Scientist: The target is an immunity 53 family protein from Cytophagales, possibly just one domain of it: MNDQDTKNINILQWLQEWYQSQCNGDWEHQYGISINTLDNLGWDLKIDIYNTELEGLEIDYQVVEVNENDWYGFKADRYKYEAFGDPTKLETLIKKFKEIVESISISE

The starting minibinder is: NEQERVIEEIVDILREYASEEELERLRRAARQEDVEELRILREAVELYVRGEYGEVSSEGKRLMRRVLYGAFAGMGDLRRNIERRRQ

Structure prediction before any mutation:
């Protein structure tokens, strides 16, 4: 087993570690992560990014839709990352967030 | 014109549940759609507000994904606000 396999396999662990890295005695009392379901619409994932390494990020809303049962979308408005997807997309929404975080972290 | 009239009807349905900033984003997003799609979206929004999510057509759901999800900062919050007032 190599380091890349461990890093790529566990998206939930990645999200947990990202959340932990934001906890500094202050951020976690005002900000956080929420996962909700929407009737007939799937998942609504919301991650606060204010006062994180993603602060100021702006992504115009984008939707990737193959069909009614295979779609997701995401956006960021400097304060929040929010993503939506059909019932099978929760992991995909988190993976998109990870991709964005990693693109910013490299430039540091 | 007719596009703008339908957009304002959709905005009026959602006015009680959203901030002015969200409604303006909704107007901007809705202007990208033609009037026939906006009429389908209006029907979808009417059903959504009434809690009749299963009655929304496939095209209505598609238009909600294109227009509403981009406009609102928290779709979960929108749904909860609608549910609270509907009761």
């Amino acid at each position: 087993m190599n380091d890349q396999d461990t890093k790529n396999i566990n998206i939930l662990q990645w999200l947990q570690e990202w959340y932990q890295s934001q906890c500094n005695g202050d951020w976690e009392h005002q900000y956080g992560i929420s996962i909700n379901t929407l009737d007939n619409l799937g998942w609504d994932l919301k991650i606060d990014i204010y006062n994180t390494e993603l602060e100021g990020l702006e992504i115009d809303y984008q939707v990737v839709e193959v069909n009614e049962n295979d779609w997701y979308g995401f956006k960021a408005d400097r304060y929040k990352y929010e993503a939506f997807g059909d019932p099978t997309k929760l992991e995909t929404l988190i993976k998109k967030f990870k991709e964005i975080v990693e693109s910013i972290s490299i430039s540091e | 014109n007719e596009q703008e009239r339908v957009i304002e009807e959709i905005v009026d349905i959602l006015r009680e549940y959203a901030s002015e900033e969200e409604l303006e984003r909704l107007r901007r997003a809705a202007r990208q759609e033609d009037v026939e799609e906006l009429r389908i979206l209006r029907e979808a929004v009417e059903l959504y507000v009434r809690g009749e999510y299963g009655e929304v057509s496939s095209e209505g759901k598609r238009l909600m994904r294109r227009v509403l999800y981009g406009a609102f900062a928290g779709m979960g919050d929108l749904r909860r606000n609608i549910e609270r007032r509907r009761q």

Colleague: All structures and binding effects here come from prediction, not laboratory measurement.

Scientist: What happens with serine in place of the binder's Gly76 and glutamate in place of Arg79?

Colleague: The modelled interface improves, making this the running best. The start has no reliable pose. Now Ser76, in helix 5, lies against the target's Asn36 and hydrogen-bonds to Asp44, while Glu79 rests on Leu38 and bonds to Asp39's backbone, despite their like charges. Serine's hydroxyl suits a carboxylate partner, but the mutations share the credit.

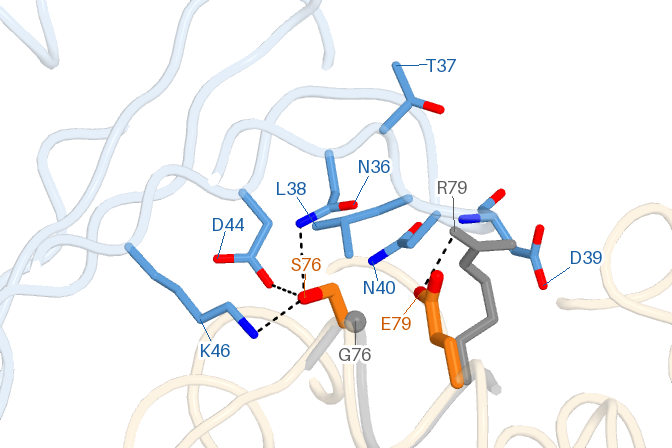
Ser76 and Glu79 near the target's Asn36, Leu38, Asp39 and Asp44, with old side chains gray, new ones orange and target residues blue. Only one of the repeated predictions is pictured each time, with dashes for its possible hydrogen bonds; the text counts only contacts that most of the models share.

Scientist: And aspartate for Glu22, with glutamine for Tyr53?

Colleague: That is computed to be favorable, and both are kept. Position 22 has no stable target contact either way. In a loop, Tyr53 hydrogen-bonded to the target's Asn40; Gln53 bonds to Asp39 instead, a good partner for an amide. The binder's Tyr48, Gly74 and Met75 also gain contacts, so the benefit may be spread out.

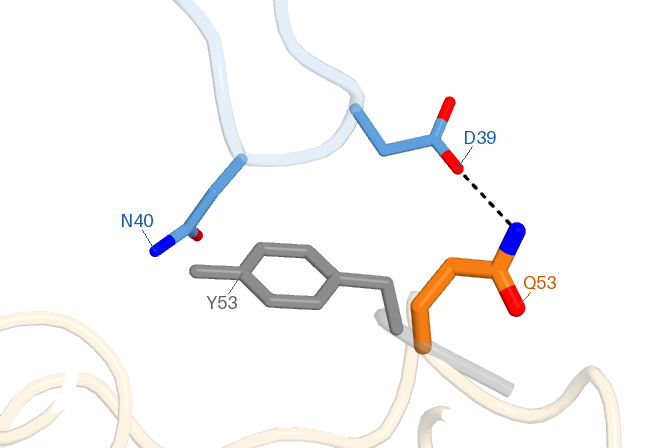
Glutamine in place of Tyr53, beside the target's Asp39 and Asn40.

Scientist: What about lysine for Gln53 and isoleucine for Arg62?

Colleague: The modelled interface deteriorates, so the running best stands. Lys53 trades the hydrogen bond to the target's Asp39 for a salt bridge, and Ile62, in helix 4, presses on Glu65, which arginine only grazed. A greasy group beside an acid may be unhelpful, and the binder's Met75 loses its backbone bond to Glu82.

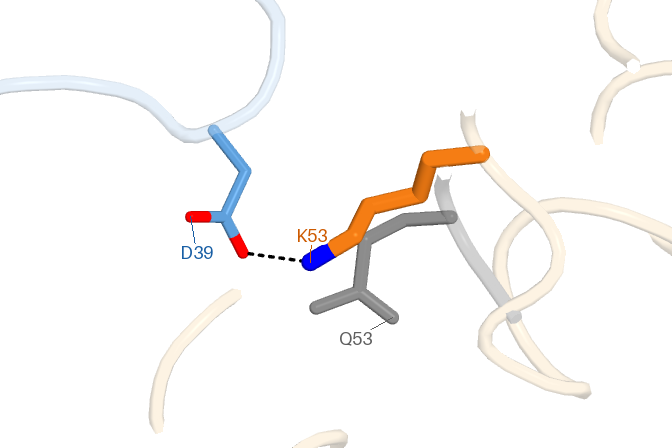
Lysine in place of Gln53, beside the target's Asp39.

Scientist: Suppose tyrosine replaces Arg62 and lysine replaces Arg66?

Colleague: The design is far less likely to bind, by the model, and is dropped. No reliable pose remains. These helix 4 arginines only brushed the target's Glu65 and Tyr61, so their contacts don't explain the collapse.

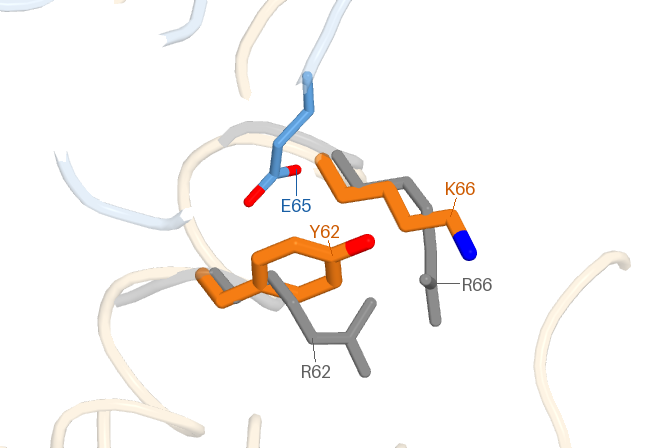
Tyr62 and Lys66 overlaid on the earlier pose, near the target's Glu65.

Scientist: How about phenylalanine in place of Ala73 and arginine in place of Glu83?

Colleague: They are expected to enhance affinity, giving a new running best. In the loop before helix 5, alanine scarcely reached the target; Phe73 spreads across Lys75, Ala76, Asp77, Lys80 and Glu82. The carbon stretches of charged side chains can cradle a ring, which plausibly helps. Arg83 brings positive charge near the target's Asp39, and the binder's Arg25 gains a salt bridge to Asp77, so the ring may not act alone.

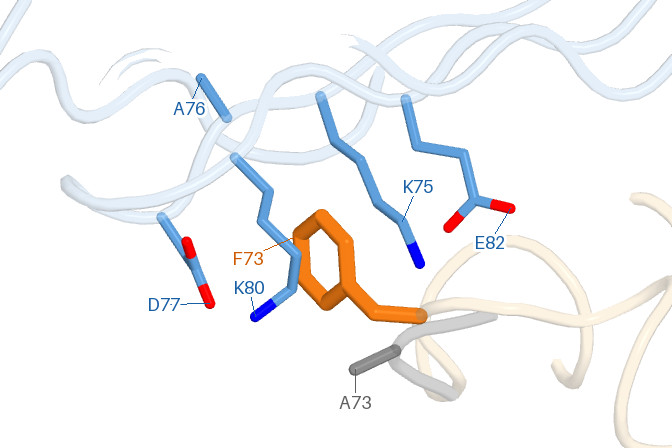
Phenylalanine in place of Ala73, with the target's Lys75, Ala76, Asp77, Lys80 and Glu82.

Scientist: Methionine for Arg65, with tyrosine for Glu79?

Colleague: That is predicted to impair binding severely, and neither stays. Arg65, in helix 4, paired with the target's Glu65 while leaning on Trp71. Methionine reaches Leu41, Trp71 and Phe84 but cannot form that salt bridge, which may matter more, even though the binder's Arg62 picks it up. Tyr79 bonds to Asp39 but no longer to its backbone, and the binder's Ser58 and Met75 lose hydrogen bonds.

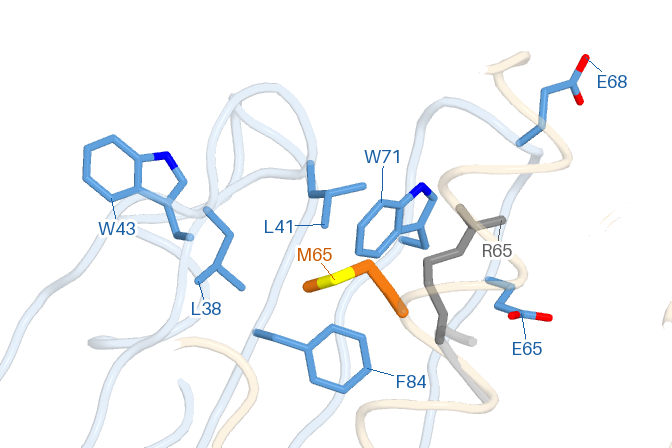
Methionine in place of Arg65, among the target's Leu41, Glu65, Trp71 and Phe84.

Scientist: What if methionine replaces Phe73 and arginine replaces Ser76?

Colleague: The pair is computed to be unfavorable and is set aside. Met73 covers much of the ring's patch but misses the target's Ala76. Arg76 keeps the backbone bond to Asp44 but loses serine's side-chain bond and snug fit, suggesting that size matters more there than opposite charge.

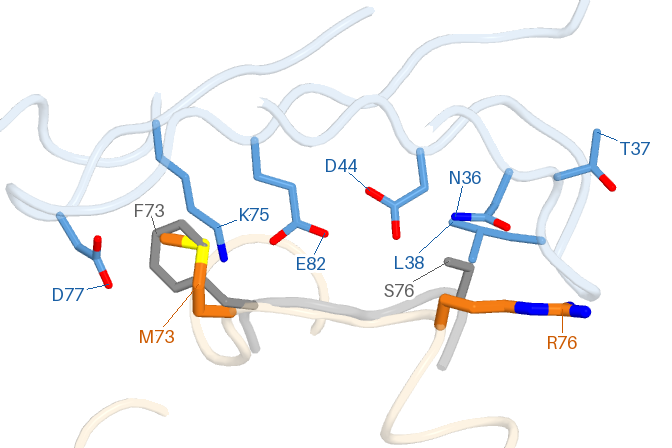
Met73 and Arg76 near the target's Asn36, Asp44, Lys75 and Glu82.

Scientist: And alanine for Lys61, with glutamine for Phe72?

Colleague: The modelled interface deteriorates sharply, leaving no dependable pose, so neither is kept. Lys61, in helix 4, hardly met the target's Asn40, and Phe72 bonded to Lys75 through its backbone, which glutamine could also do. Perhaps a hydrophobic residue at 72 supports the binder's loop, but the contacts don't settle it.

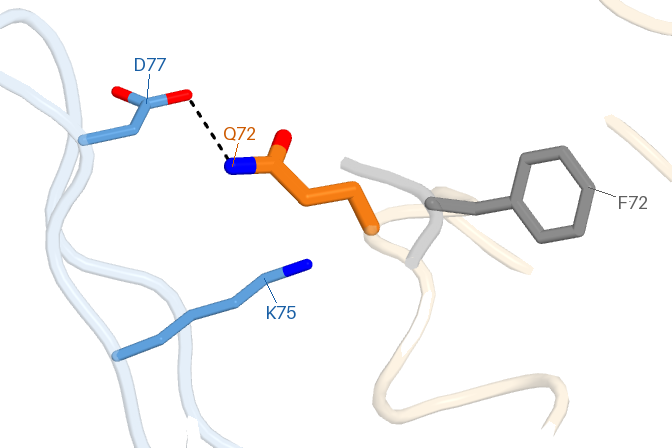
Glutamine in place of Phe72, near the target's Lys75 and Asp77.

Scientist: What do leucines in place of both Arg66 and Phe73 do?

Colleague: They are expected to reduce affinity, so the running best holds. Leu66 stays marginal, skimming the target's Tyr61 and Val63. Leu73 retains only Asp77 from the ring's patch, so being hydrophobic seems insufficient without a broad, flat face.

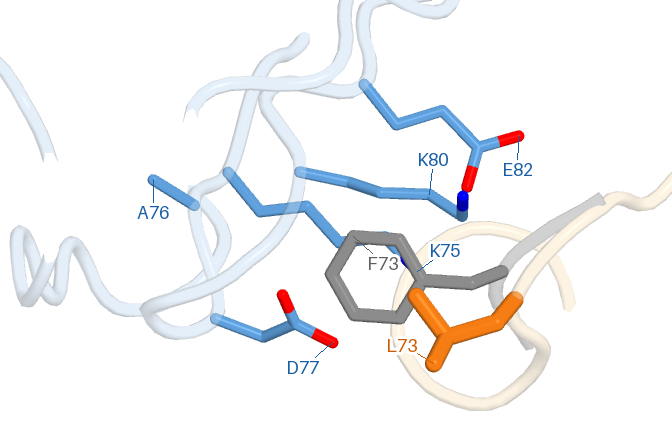
Leucine in place of Phe73, with the target's Lys75, Asp77, Lys80 and Glu82.

Scientist: Phenylalanine for Arg65 and glutamine for Gly70?

Colleague: By the model, this design is less likely to bind, and it is discarded. Phe65 lies on the target's Val63, Glu65 and Trp71, but the salt bridge again passes to the binder's Arg62. Gln70 keeps glycine's backbone bond to Lys75 and adds contact with Tyr61. The extra packing apparently fails to offset links lost from the binder's Arg25, Ser58 and Met75.

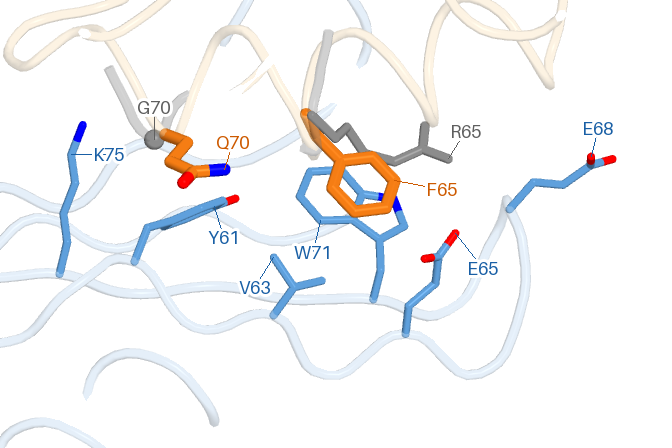
Phe65 and Gln70 near the target's Tyr61, Val63, Glu65, Trp71 and Lys75.

Scientist: How does aspartate for Tyr69 fare, with glutamine for Phe73?

Colleague: It is computed to be strongly unfavorable, and both are rejected. From helix 4, Tyr69 sat on the target's Leu38, Trp71 and Phe84. Aspartate keeps only Phe84 and the backbone bond to Lys75, and its charge probably suits this oily patch poorly. Gln73 exchanges the ring's broad packing for a hydrogen bond to Asp77.

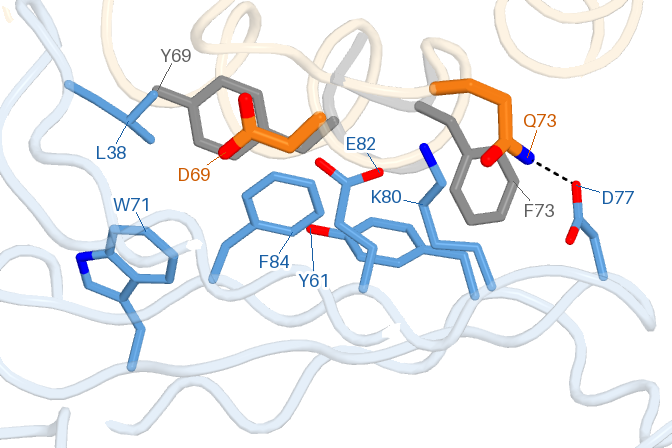
Asp69 and Gln73 near the target's Leu38, Trp71, Asp77 and Phe84.

Scientist: Asparagine in place of Phe73 and isoleucine in place of Met75?

Colleague: These are predicted to impair binding and aren't carried forward. Asn73 only skims the ring's patch. In helix 5, Ile75 still meets the target's Phe84 but loses Leu38 and the backbone bond to Glu82, perhaps because it is shorter and branched.

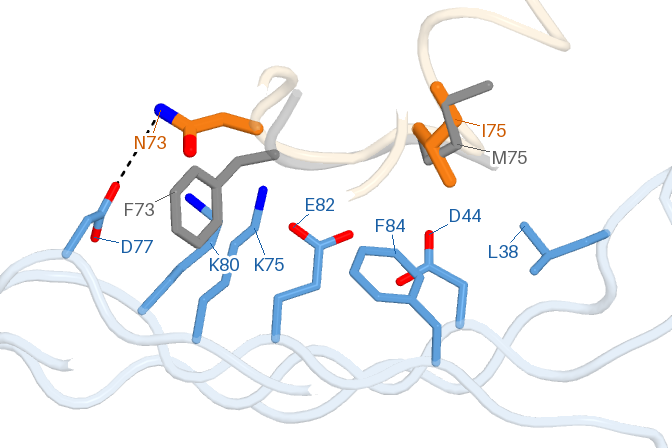
Asn73 and Ile75 near the target's Leu38, Lys75, Glu82 and Phe84.

Scientist: What about returning Gln53 to tyrosine, with serine for Phe73?

Colleague: The modelled interface deteriorates, leaving the running best unchanged. Tyr53 touches the target's Asp39 without glutamine's hydrogen bond, and little Ser73 hardly reaches Lys75, Lys80 or Glu82. Either loss could be responsible.

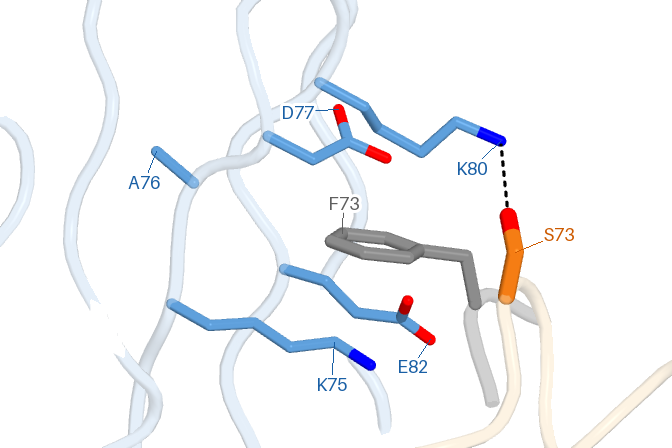
Serine in place of Phe73, with the target's Lys75, Lys80 and Glu82.

Scientist: And aspartate for Arg25, with valine for Tyr69?

Colleague: Expected affinity falls steeply, with no credible pose, so both are dropped. In helix 2, aspartate puts a like charge where Arg25 paired with the target's Asp77. Valine is probably too short to span Leu38, Trp71 and Phe84 as tyrosine did.

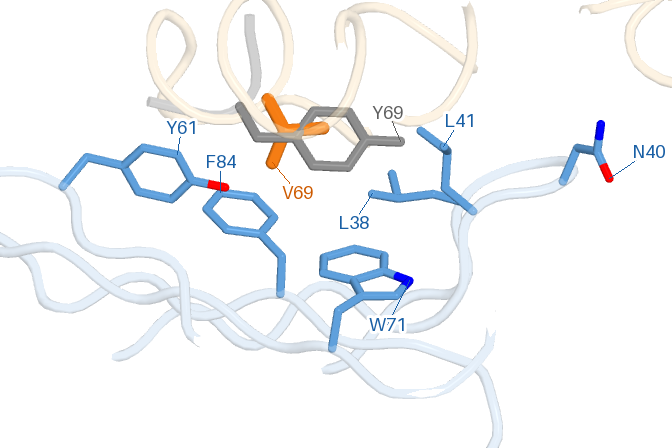
Valine in place of Tyr69, near the target's Leu38, Trp71 and Phe84.

Scientist: Isoleucine for Phe72, with glutamate for the binder's own Asp77?

Colleague: That is predicted to improve binding and becomes the running best. Ile72 remains hydrophobic and keeps the backbone bond to the target's Lys75. Glu77, in helix 5, gives up aspartate's salt bridge to Lys46, and Arg25 loses its bridge too. The contacts don't explain the gain, but those bridges appear dispensable.

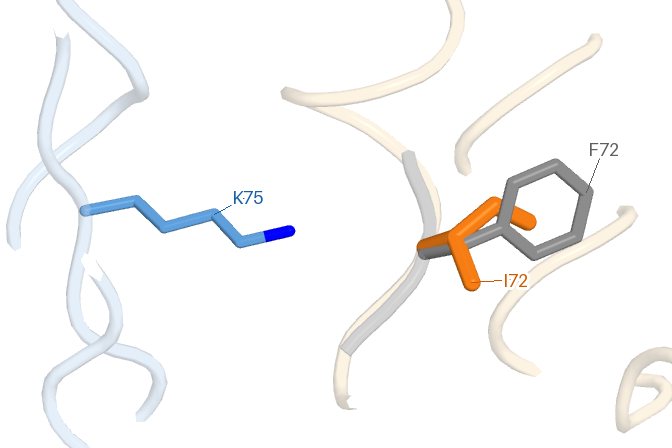
Isoleucine in place of Phe72, beside the target's Lys75.

Scientist: What of isoleucine for Ser58, with asparagine for Phe73?

Colleague: The design is much less likely to bind, by the model, with no settled pose, and is abandoned. Isoleucine cannot make the hydrogen bond from Ser58, in helix 4, to the target's Glu68, and asparagine removes the ring. Asn73 kept a pose earlier, so position 58 may contribute, though the other mutations differed.

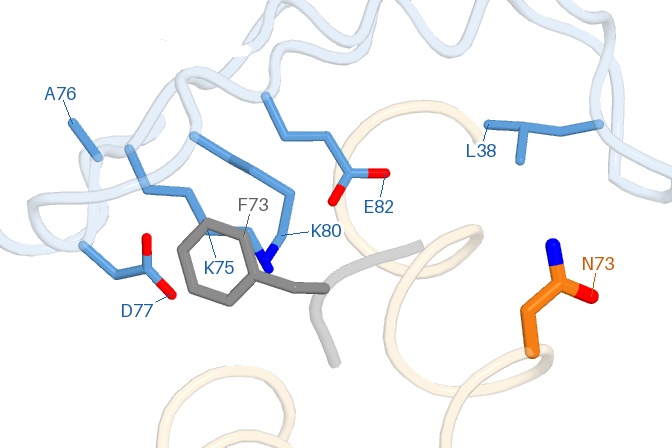
Asn73 overlaid on the earlier pose, near the target's Lys75, Asp77, Lys80 and Glu82.

Scientist: Which design is best overall?

Colleague: The one carrying Asp22, Gln53, Ile72, Phe73, Ser76, Glu77, Glu79 and Arg83. Its predicted interface is confident and far better than the start's. Its sequence is: NEQERVIEEIVDILREYASEEDLERLRRAARQEDVEELRILREAVELYVRGEQGEVSSEGKRLMRRVLYGAIFGMSELERNIRRRRQ

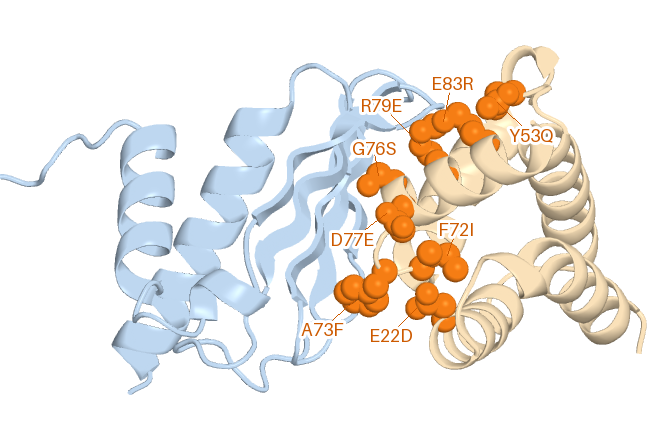
The final complex, with the target pale blue, the binder pale orange and mutated side chains as orange spheres.

Scientist: So what does this target want from a binder?

Colleague: The predictions favor an aromatic residue at 69 and methionine at 75 over the target's hydrophobic strand patch around Leu38 and Phe84, plus phenylalanine at 73 across Lys75, Lys80 and Glu82. Binder residues 69, 70 and 72 make backbone bonds to Lys75, and 74 and 75 to Glu82, with a hydrophobic side chain favored at 72.

Around that core, they favor polar partners for the target's acids: Arg65 for Glu65, Ser58 for Glu68, a small Ser76 for Asp44, and Gln53 and Arg83 for Asp39, whose backbone holds Glu79.

They disfavor shrinking or charging position 69, removing the ring at 73, or trading those polar partners for greasy or bulky groups, and an extra salt bridge guarantees nothing. Since the mutations came in pairs, each preference remains an inference.